The starting design is a nanobody that sits across a helical face of subunit IIA of the PTS lactose/cellobiose transporter from Enterobacterales. Nothing here is measured in a lab: every structure and every outcome is a computed prediction.

Target: MTTATALDLEEIVLSIIVNAGEARSQSLQALSLAGEGNLVEARARLSAAELALREAHKTQTRLIEDEARGIHHPVSLLMIHAQDHLMNAITINDLVSIQIKKYA

Starting design: EVQLVESGGGLVQPGGSLRLSCAASGRTFSDYTMGWFRQAPGQEREFVALIIRYGDDTDYSDSAKGRFTISRDNAKNTVYLQMNSLKPEDTGVYFCAASDSALGDFDYWGQGTQVTVSS

Structure prediction before any mutation:
């Protein structure tokens, strides 16, 4: 998508927020499950979370690449909020991934 | 760090199949999201497939969906790319890559294996 309409941008923002929120929740639950000895489910939750985050990040990467080519998309507080959620969820996923190794 | 060595490339006719292998050494293989990328001469390297660490969820490029299957065997520290219904446009050097971050960056790369699809 080289240029997004207002409707498309709203859907992109919402998708990022929802996916990031779900991934954050799954990552934190994976840590809890690991602590309870359920490493199989913990790993499955963490894997699903990472896939969702990678998908959401692709959309953001495309927008950044557009801007480098001179195609500017509107910046809104909702987009900034979505970006914050995405980066936080990625960081939490990475940290939990490291911590889960301790329960092996 | 992880070291990656690809194998299984070769010359194949259109419609044929190949199975690529990527052997990993060094750190625990299961801690890495593994991917396959390819590069034709004069082209940018492009994503083909990945398999997420831990739970084996996968993702594919549009060109790979339905024809290619990524899989891995953690006991053998090996990731595979089964390529079916090969086309001339699949020709290129195929690289195995590894990532230990959900950011999507692949920091570890093999040297590649040549796949040529030609009659």

Residues are numbered sequentially along each chain, without an antibody numbering scheme. In CDR1, Asp31 forms a salt bridge with the target's Lys101, while Thr33 touches the target's Glu50 and Arg54. CDR2 lies along the target's helix from Arg43 to Lys58, with its Arg53 pairing with the target's Glu50 and Asp94. CDR3 spans the target's Arg54 and His57 on one side and Ile90, Asn93 and Asp94 on the other. Each step makes its substitutions in the running best, initially this nanobody, and is judged against it.

Q: What do Ile52→Gly in CDR2 and Gly104→Ser in CDR3 do together?

A: The variant is far less likely to bind, by the model, and is dropped. Ile52 rests against the target's Ser47, Glu50 and Leu51, whereas Gly104 only grazes the target's Arg54. Glycine removes that nonpolar cover and serine restricts a flexible backbone position. Either could matter, and the variant has no reliable placement on the target to tell them apart.

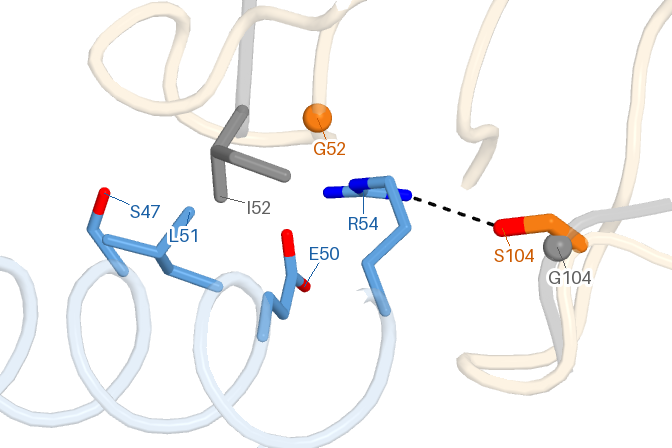
Ile52→Gly and Gly104→Ser near the target's Ser47, Glu50, Leu51 and Arg54, with old side chains gray, new ones orange and target residues blue. Throughout, dashed lines are the polar contacts of just the one model drawn; the text follows the consensus of the predictions, so the two can differ.

Q: How does Thr33→Arg in CDR1 fare alongside Tyr54→Met in CDR2?

A: The pair comes out far behind in the prediction, with no dependable docking. Thr33 hydrogen-bonds to the target's Glu50 and leans on its Arg54, so an arginine would bring bulk and positive charge beside another arginine. Methionine also replaces the ring that lies against the target's Arg43, Leu46 and Ser97. Neither substitution is kept.

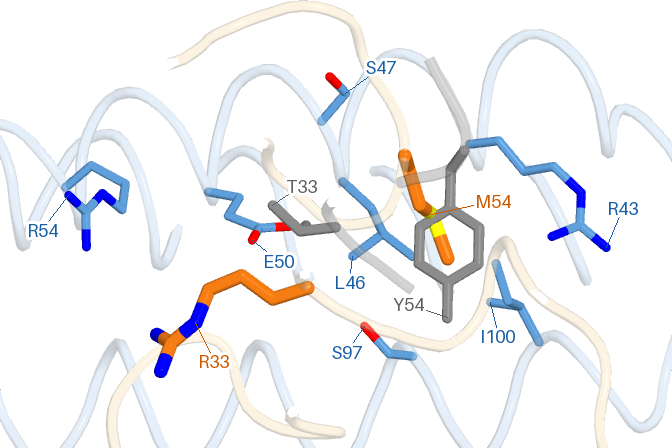
Thr33→Arg and Tyr54→Met with the target's Arg43, Leu46, Glu50, Arg54 and Ser97.

Q: What follows from Ser101→Gly and Phe106→Ile, both in CDR3?

A: By the model, binding becomes much less likely, and the starting design stays. Ser101 hydrogen-bonds to the target's Asp94 and, through its backbone, to the target's Arg54, which Phe106 merely brushes. Losing the hydroxyl or the aromatic ring might unsettle the loop, but the predicted complex is too uncertain to say which.

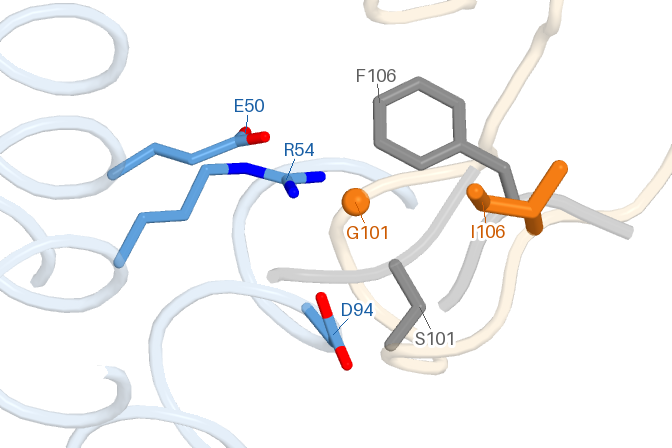
Ser101→Gly and Phe106→Ile, laid onto the earlier design's pose, near the target's Glu50, Arg54 and Asp94.

Q: What about Thr33→Tyr with Phe106→Gln?

A: This variant falls far behind in the prediction and is discarded. Tyrosine keeps a hydroxyl but holds it much farther out than threonine, probably too far for the same bond to the target's Glu50. Glutamine puts a polar group where a ring lay at the edge of the target's Arg54. No trustworthy arrangement emerges to test either idea.

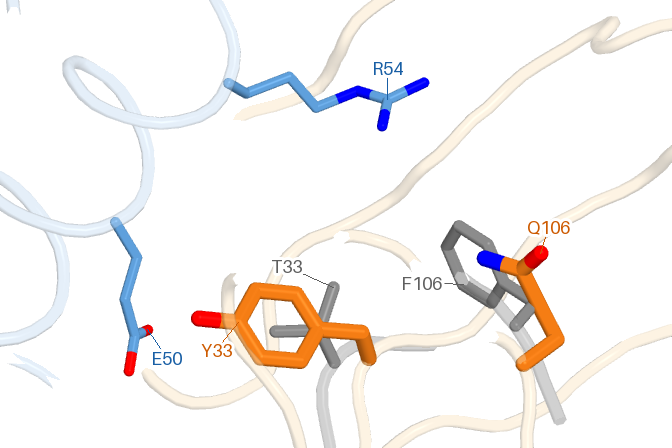
Thr33→Tyr and Phe106→Gln beside the target's Glu50 and Arg54.

Q: How does the design respond to Thr33→Asp plus Asp100→Lys in CDR3?

A: It is much less likely to bind, by the model, which cannot settle on a placement. Aspartate could attract the target's Arg54, but it would also face the target's Glu50 with a like charge in place of a hydrogen-bond donor. Asp100 has no lasting contact with the target, though reversing its charge could disturb the loop. The running best stands.

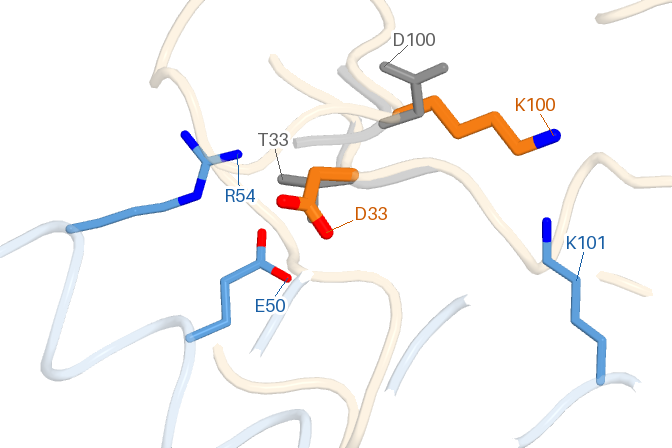
Thr33→Asp and Asp100→Lys, laid onto the earlier design's pose, near the target's Glu50, Arg54 and Lys101.

Q: What is the effect of Asp31→Glu alone, in CDR1?

A: The two designs come out about level in the prediction. Glutamate makes the same salt bridge to the target's Lys101 as aspartate, and the flexible lysine presumably accommodates the extra length. Asp31 is retained.

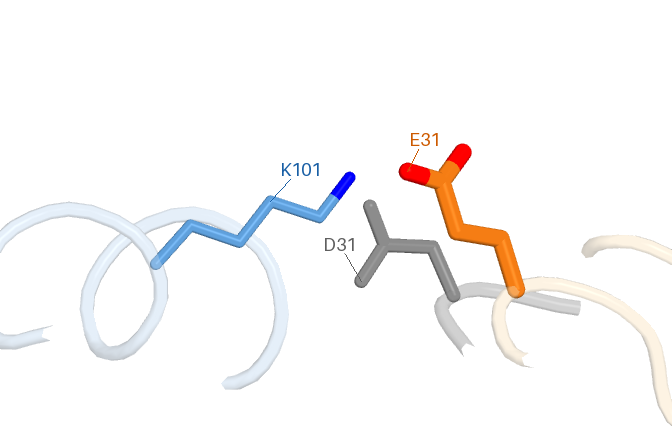
Asp31→Glu opposite the target's Lys101.

Q: Where do Thr33→Glu and Ala102→Phe in CDR3 leave the design?

A: Far behind in the prediction, so both are set aside. Glutamate again puts an acid near the target's Glu50. Ala102 fits against the target's Glu50 and Asn93, with its backbone bonded to the target's Asp94, and a phenyl ring may not fit there. With no credible complex, crowding and repulsion remain guesses.

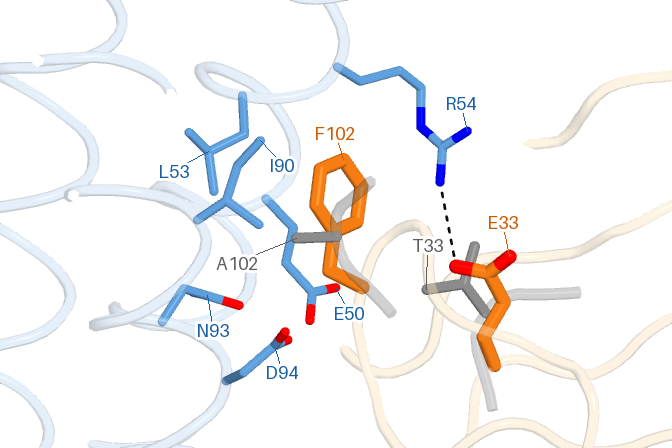
Thr33→Glu and Ala102→Phe among the target's Glu50, Arg54, Ile90, Asn93 and Asp94.

Q: What happens with Ile52→Met and Gly104→Trp?

A: The variant is less likely to bind, by the model, and is not kept. Methionine stays nonpolar but lacks the branched shape that isoleucine presents to the target's Ser47, Glu50 and Leu51. Tryptophan adds a large ring where glycine skims the target's Arg54. The docking is unreliable, so the cause stays open.

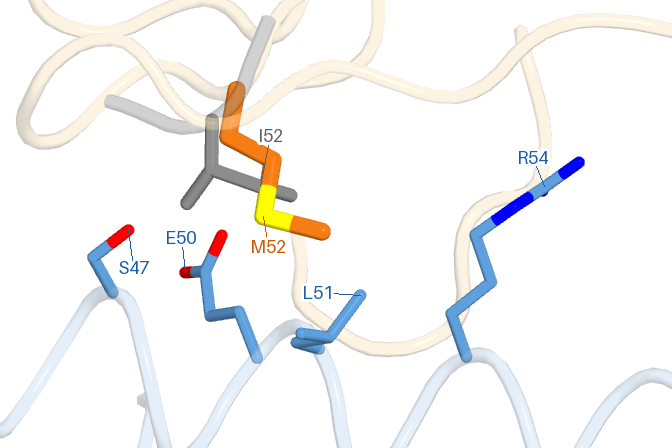
Ile52→Met with the target's Ser47, Glu50, Leu51 and Arg54.

Q: What does Asp57→Leu in CDR2 do on its own?

A: It comes out ahead in the prediction and becomes the running best. Aspartate hydrogen-bonds to the target's Ser47 and to the backbone of its Ala48. Leucine gives up those bonds and nestles against both residues and the target's Leu51, while the binder's Arg53 gains a backbone hydrogen bond to that serine. This largely nonpolar patch probably suits a hydrocarbon better than a charge that must shed water.

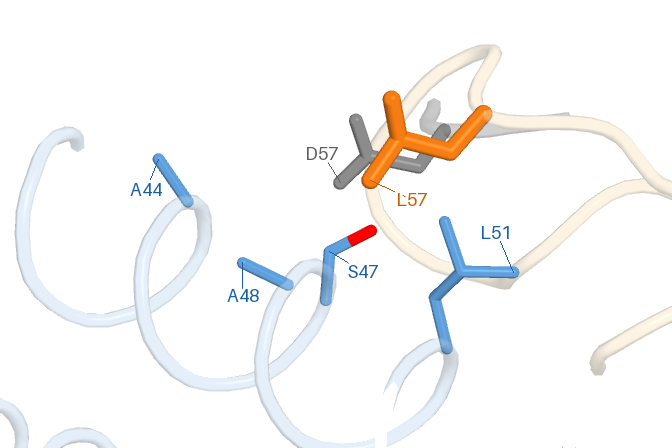
Asp57→Leu beside the target's Ala44, Ser47, Ala48 and Leu51.

Q: With Leu57 in place, how does Thr58→Pro in CDR2 fare?

A: The design slips behind in the prediction, and this variant is dropped. Threonine has only a glancing contact with the target's Leu51, and proline has none that persists. The binder's Asp59 now leans on that leucine, but Ser101 loses its hydrogen bond to the target's Asp94 and Ala102 leaves the target's Glu50. Proline's rigid backbone may shift how the nanobody sits.

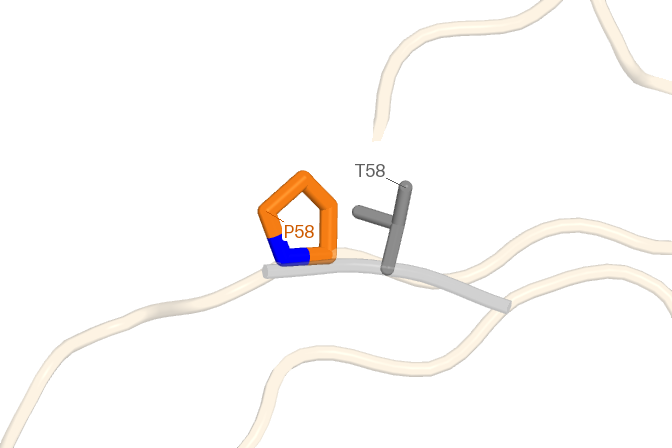
Thr58→Pro, with no target residue close enough to be drawn.

Q: What if Thr58→Pro comes with Leu50→Gln, also in CDR2?

A: This pair is more likely to bind, by the model, and both substitutions join the running best. Leu50 presses on the target's Arg54, whereas glutamine only brushes that residue and the target's Leu51. Pro58 again stays clear. The binder's Arg53, Gly55 and Asp59 gain contacts with the target's Glu50, Ser47 and Leu51, respectively. However, Arg53 and Ser101 lose their links to the target's Asp94, and Asp59 its salt bridge to the target's Lys58.

The comparison with the previous step shows that glutamine helps when proline is present, though it is never tried alone. These mixed contact changes do not explain the gain.

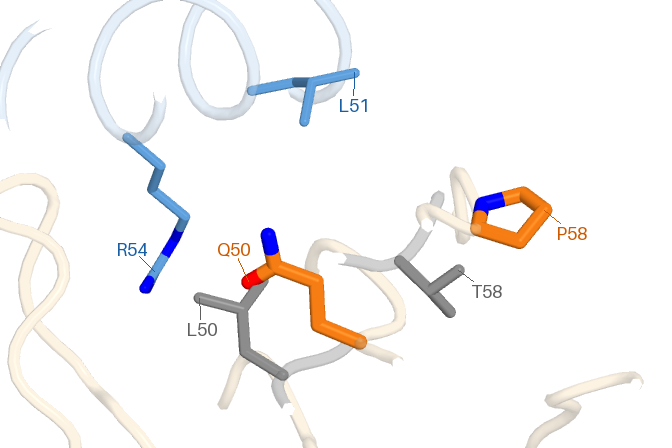
Leu50→Gln and Thr58→Pro near the target's Leu51 and Arg54.

Q: How do Ile52→Leu and Tyr54→Arg work out?

A: Binding is far less likely, by the model, and no convincing complex forms. Leucine moves the branch point of a side chain fitted against the target's Ser47 and Glu50. Arginine replaces the ring covering the target's Arg43, Leu46 and Ser97, bringing like charges close. Either could be responsible, and neither is carried forward.

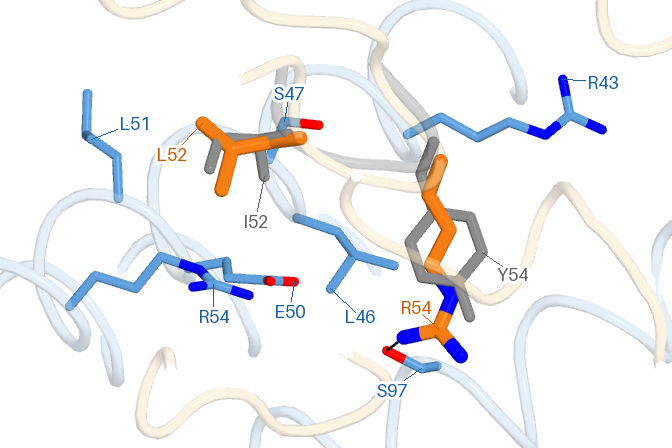
Ile52→Leu and Tyr54→Arg with the target's Arg43, Leu46, Ser47, Glu50 and Ser97.

Q: What comes of Ser99→Gly and Gly104→Tyr in CDR3?

A: The pair moves ahead in the prediction and is adopted as the running best. Both old residues hydrogen-bond to the target's Arg54, Gly104 through its backbone. Afterwards Gly99 hardly reaches it, Tyr104 makes no consistent target contact, and Ser101 loses its backbone bond to it too. In exchange, the binder's Ala102 settles against that arginine, the Asp105 backbone bonds to it, and Ser101 regains the target's Asp94. The benefit seems to come from a rearranged loop, and neither substitution can be credited alone.

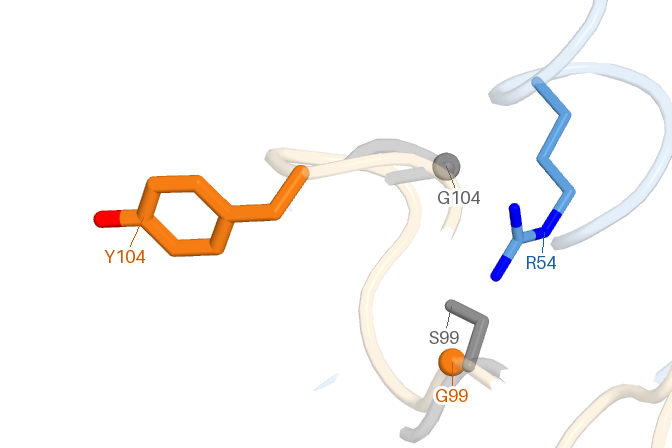
Ser99→Gly and Gly104→Tyr around the target's Arg54.

Q: What results from Gln50→Leu, a reversion, together with Ala102→Ser?

A: The design lands far behind in the prediction, so Gln50 and Ala102 stay. Leu50 returns to the target's Arg54, and the binder's Asp59 again pairs with the target's Lys58. Ala102 lies against the target's Leu53 and Arg54 with a backbone bond to its His57, but serine bonds instead to the target's Asp94 and Ile90 backbone. Tyr104 moves onto the target's Leu53, Ser101 loses the target's Asp94, and Leu103 loses the target's His57 and Met87. The new hydroxyl may pull CDR3 out of position, although the reversion could contribute.

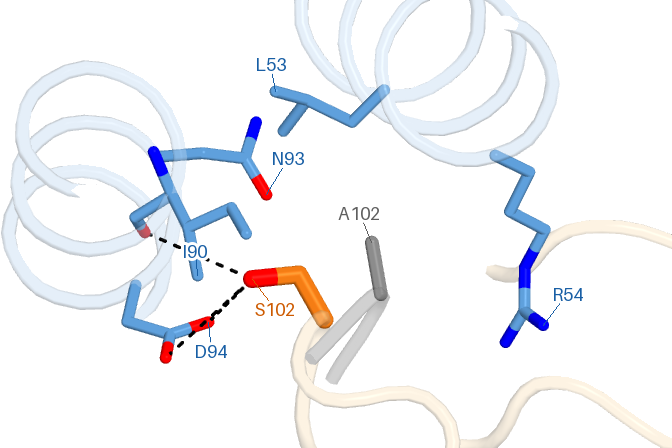
Ala102→Ser among the target's Leu53, Arg54, Ile90, Asn93 and Asp94.

Q: What does Tyr54→Asn do by itself?

A: The design is about as likely to bind as before, by the model. Asparagine still touches the target's Arg43 and Leu46 and now hydrogen-bonds to its Ser97, while the binder's Gly55 loses a backbone bond to the target's Ser47. An aromatic ring therefore seems dispensable here, but Tyr54 remains in the running best.

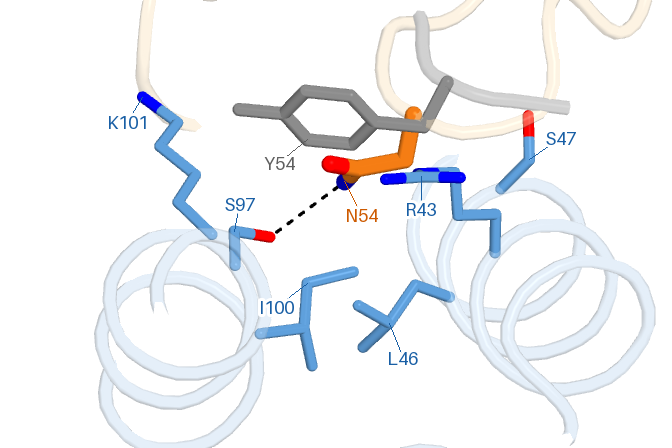
Tyr54→Asn with the target's Arg43, Leu46, Ser47 and Ser97.

Q: And Tyr54→Trp combined with Gly55→Gln?

A: The prediction puts this variant behind, and it is dropped. Tryptophan keeps the target's Arg43 and Leu46 but loses its Ser97. Glutamine preserves glycine's backbone bond to the target's Ser47 and adds contact with that residue and the target's Ala44. In the binder's framework, Phe47 meets the target's Lys58, and Glu44 pairs with the target's Arg69 while nearing its like-charged Glu65. Meanwhile Asp31, Ala102 and Leu103 lose the target's Lys101, Arg54 and Met87, respectively. The added bulk may tilt the nanobody.

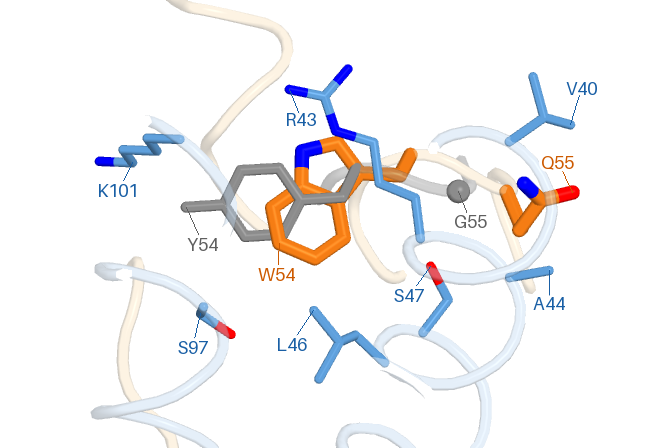
Tyr54→Trp and Gly55→Gln near the target's Arg43, Ala44, Leu46, Ser47 and Ser97.

Q: How does Asp105→Trp in CDR3 fare?

A: By the model, it is less likely to bind, so Asp105 stays. Aspartate holds the target's Arg54 through both a backbone hydrogen bond and a salt bridge. Tryptophan keeps the first and lies against the target's Lys58, but the binder's Ala102 comes away from the arginine. The ring's new contact apparently cannot replace the charge pair.

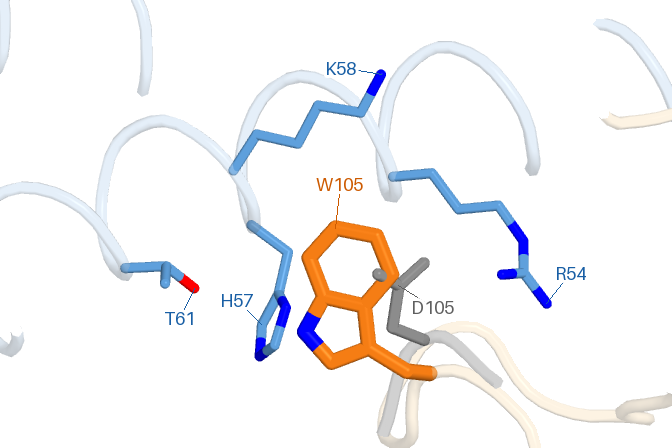
Asp105→Trp beside the target's Arg54, His57, Lys58 and Thr61.

Q: What about Asp105→Val?

A: Valine comes out behind in the prediction and is not kept. It retains the backbone bond to the target's Arg54 and touches its His57, but cannot form the salt bridge. The binder's Leu103 loses the target's Met87 and Ile90, while framework Glu44 pairs with the target's Arg69. Since a large and a small uncharged residue both fall short, the missing charge is the likeliest shared cause.

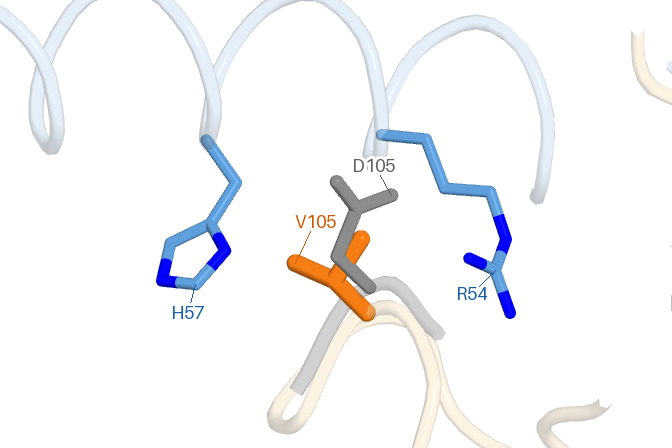
Asp105→Val next to the target's Arg54 and His57.

Q: What is the effect of Ala102→Tyr with Asp105→Ile?

A: The variant is far less likely to bind, by the model, and is discarded. Isoleucine loses both bonds to the target's Arg54, only skimming it and the target's His57. Tyr102 leaves alanine's seat at the target's Leu53, Arg54 and His57 for its Asp94. Tyr104 shifts onto the target's Glu50, Leu53 and Arg54, while Ser101 loses the target's Asp94 and Leu103 loses the target's Met87 and Ile90. Added bulk and lost charge may both displace the loop.

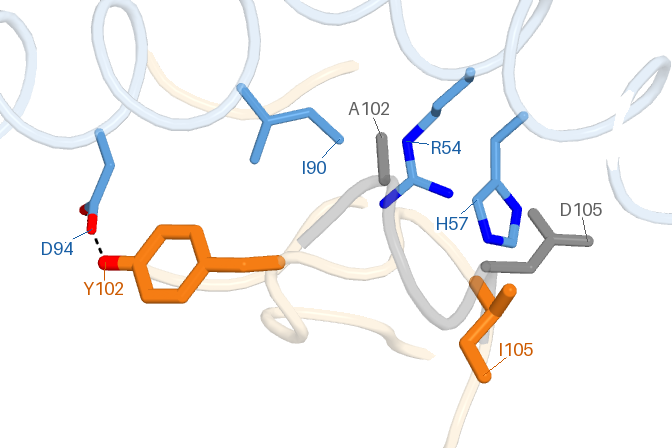
Ala102→Tyr and Asp105→Ile near the target's Arg54, His57, Ile90 and Asp94, with the old binder laid onto the new pose.

The best design overall carries Leu50→Gln, Asp57→Leu, Thr58→Pro, Ser99→Gly and Gly104→Tyr. It comes out far ahead of the start in the prediction, although confidence in its modelled interface is only moderate.

Final design: EVQLVESGGGLVQPGGSLRLSCAASGRTFSDYTMGWFRQAPGQEREFVAQIIRYGDLPDYSDSAKGRFTISRDNAKNTVYLQMNSLKPEDTGVYFCAAGDSALYDFDYWGQGTQVTVSS

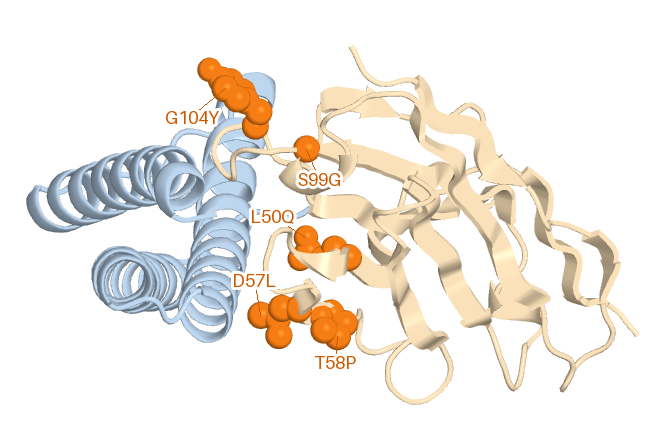
The whole final complex, with the target pale blue, the binder pale orange and the side chains that differ from the start as orange spheres.

The predictions favor a binder that covers the target's Ser47 and Leu51 with nonpolar side chains, as Ile52 and Leu57 do, and meets the target's charges with complementary partners. Asp105 pairs with the target's Arg54, Arg53 with the target's Glu50 and Asp94, and either acid at position 31 with the target's Lys101. Position 54 accepts tyrosine or asparagine against the target's Arg43, Leu46 and Ser97. The favored CDR3 has Ser101 bonded to the target's Asp94, a small Ala102 against the target's Leu53 and Arg54, and a hydrophobic Leu103 on the target's Met87 and Ile90. Gln50 with Pro58, and Gly99 with Tyr104, are best kept as pairs, despite touching the target little.

The predictions disfavor trading the acid at position 105 for a hydrophobic residue, and adding Pro58 without Gln50. They also argue against replacing the small, hydrogen-bonding Thr33, the branched Ile52 or the compact Ala102. Every variant at those positions comes out behind, though always with another substitution that may share the blame.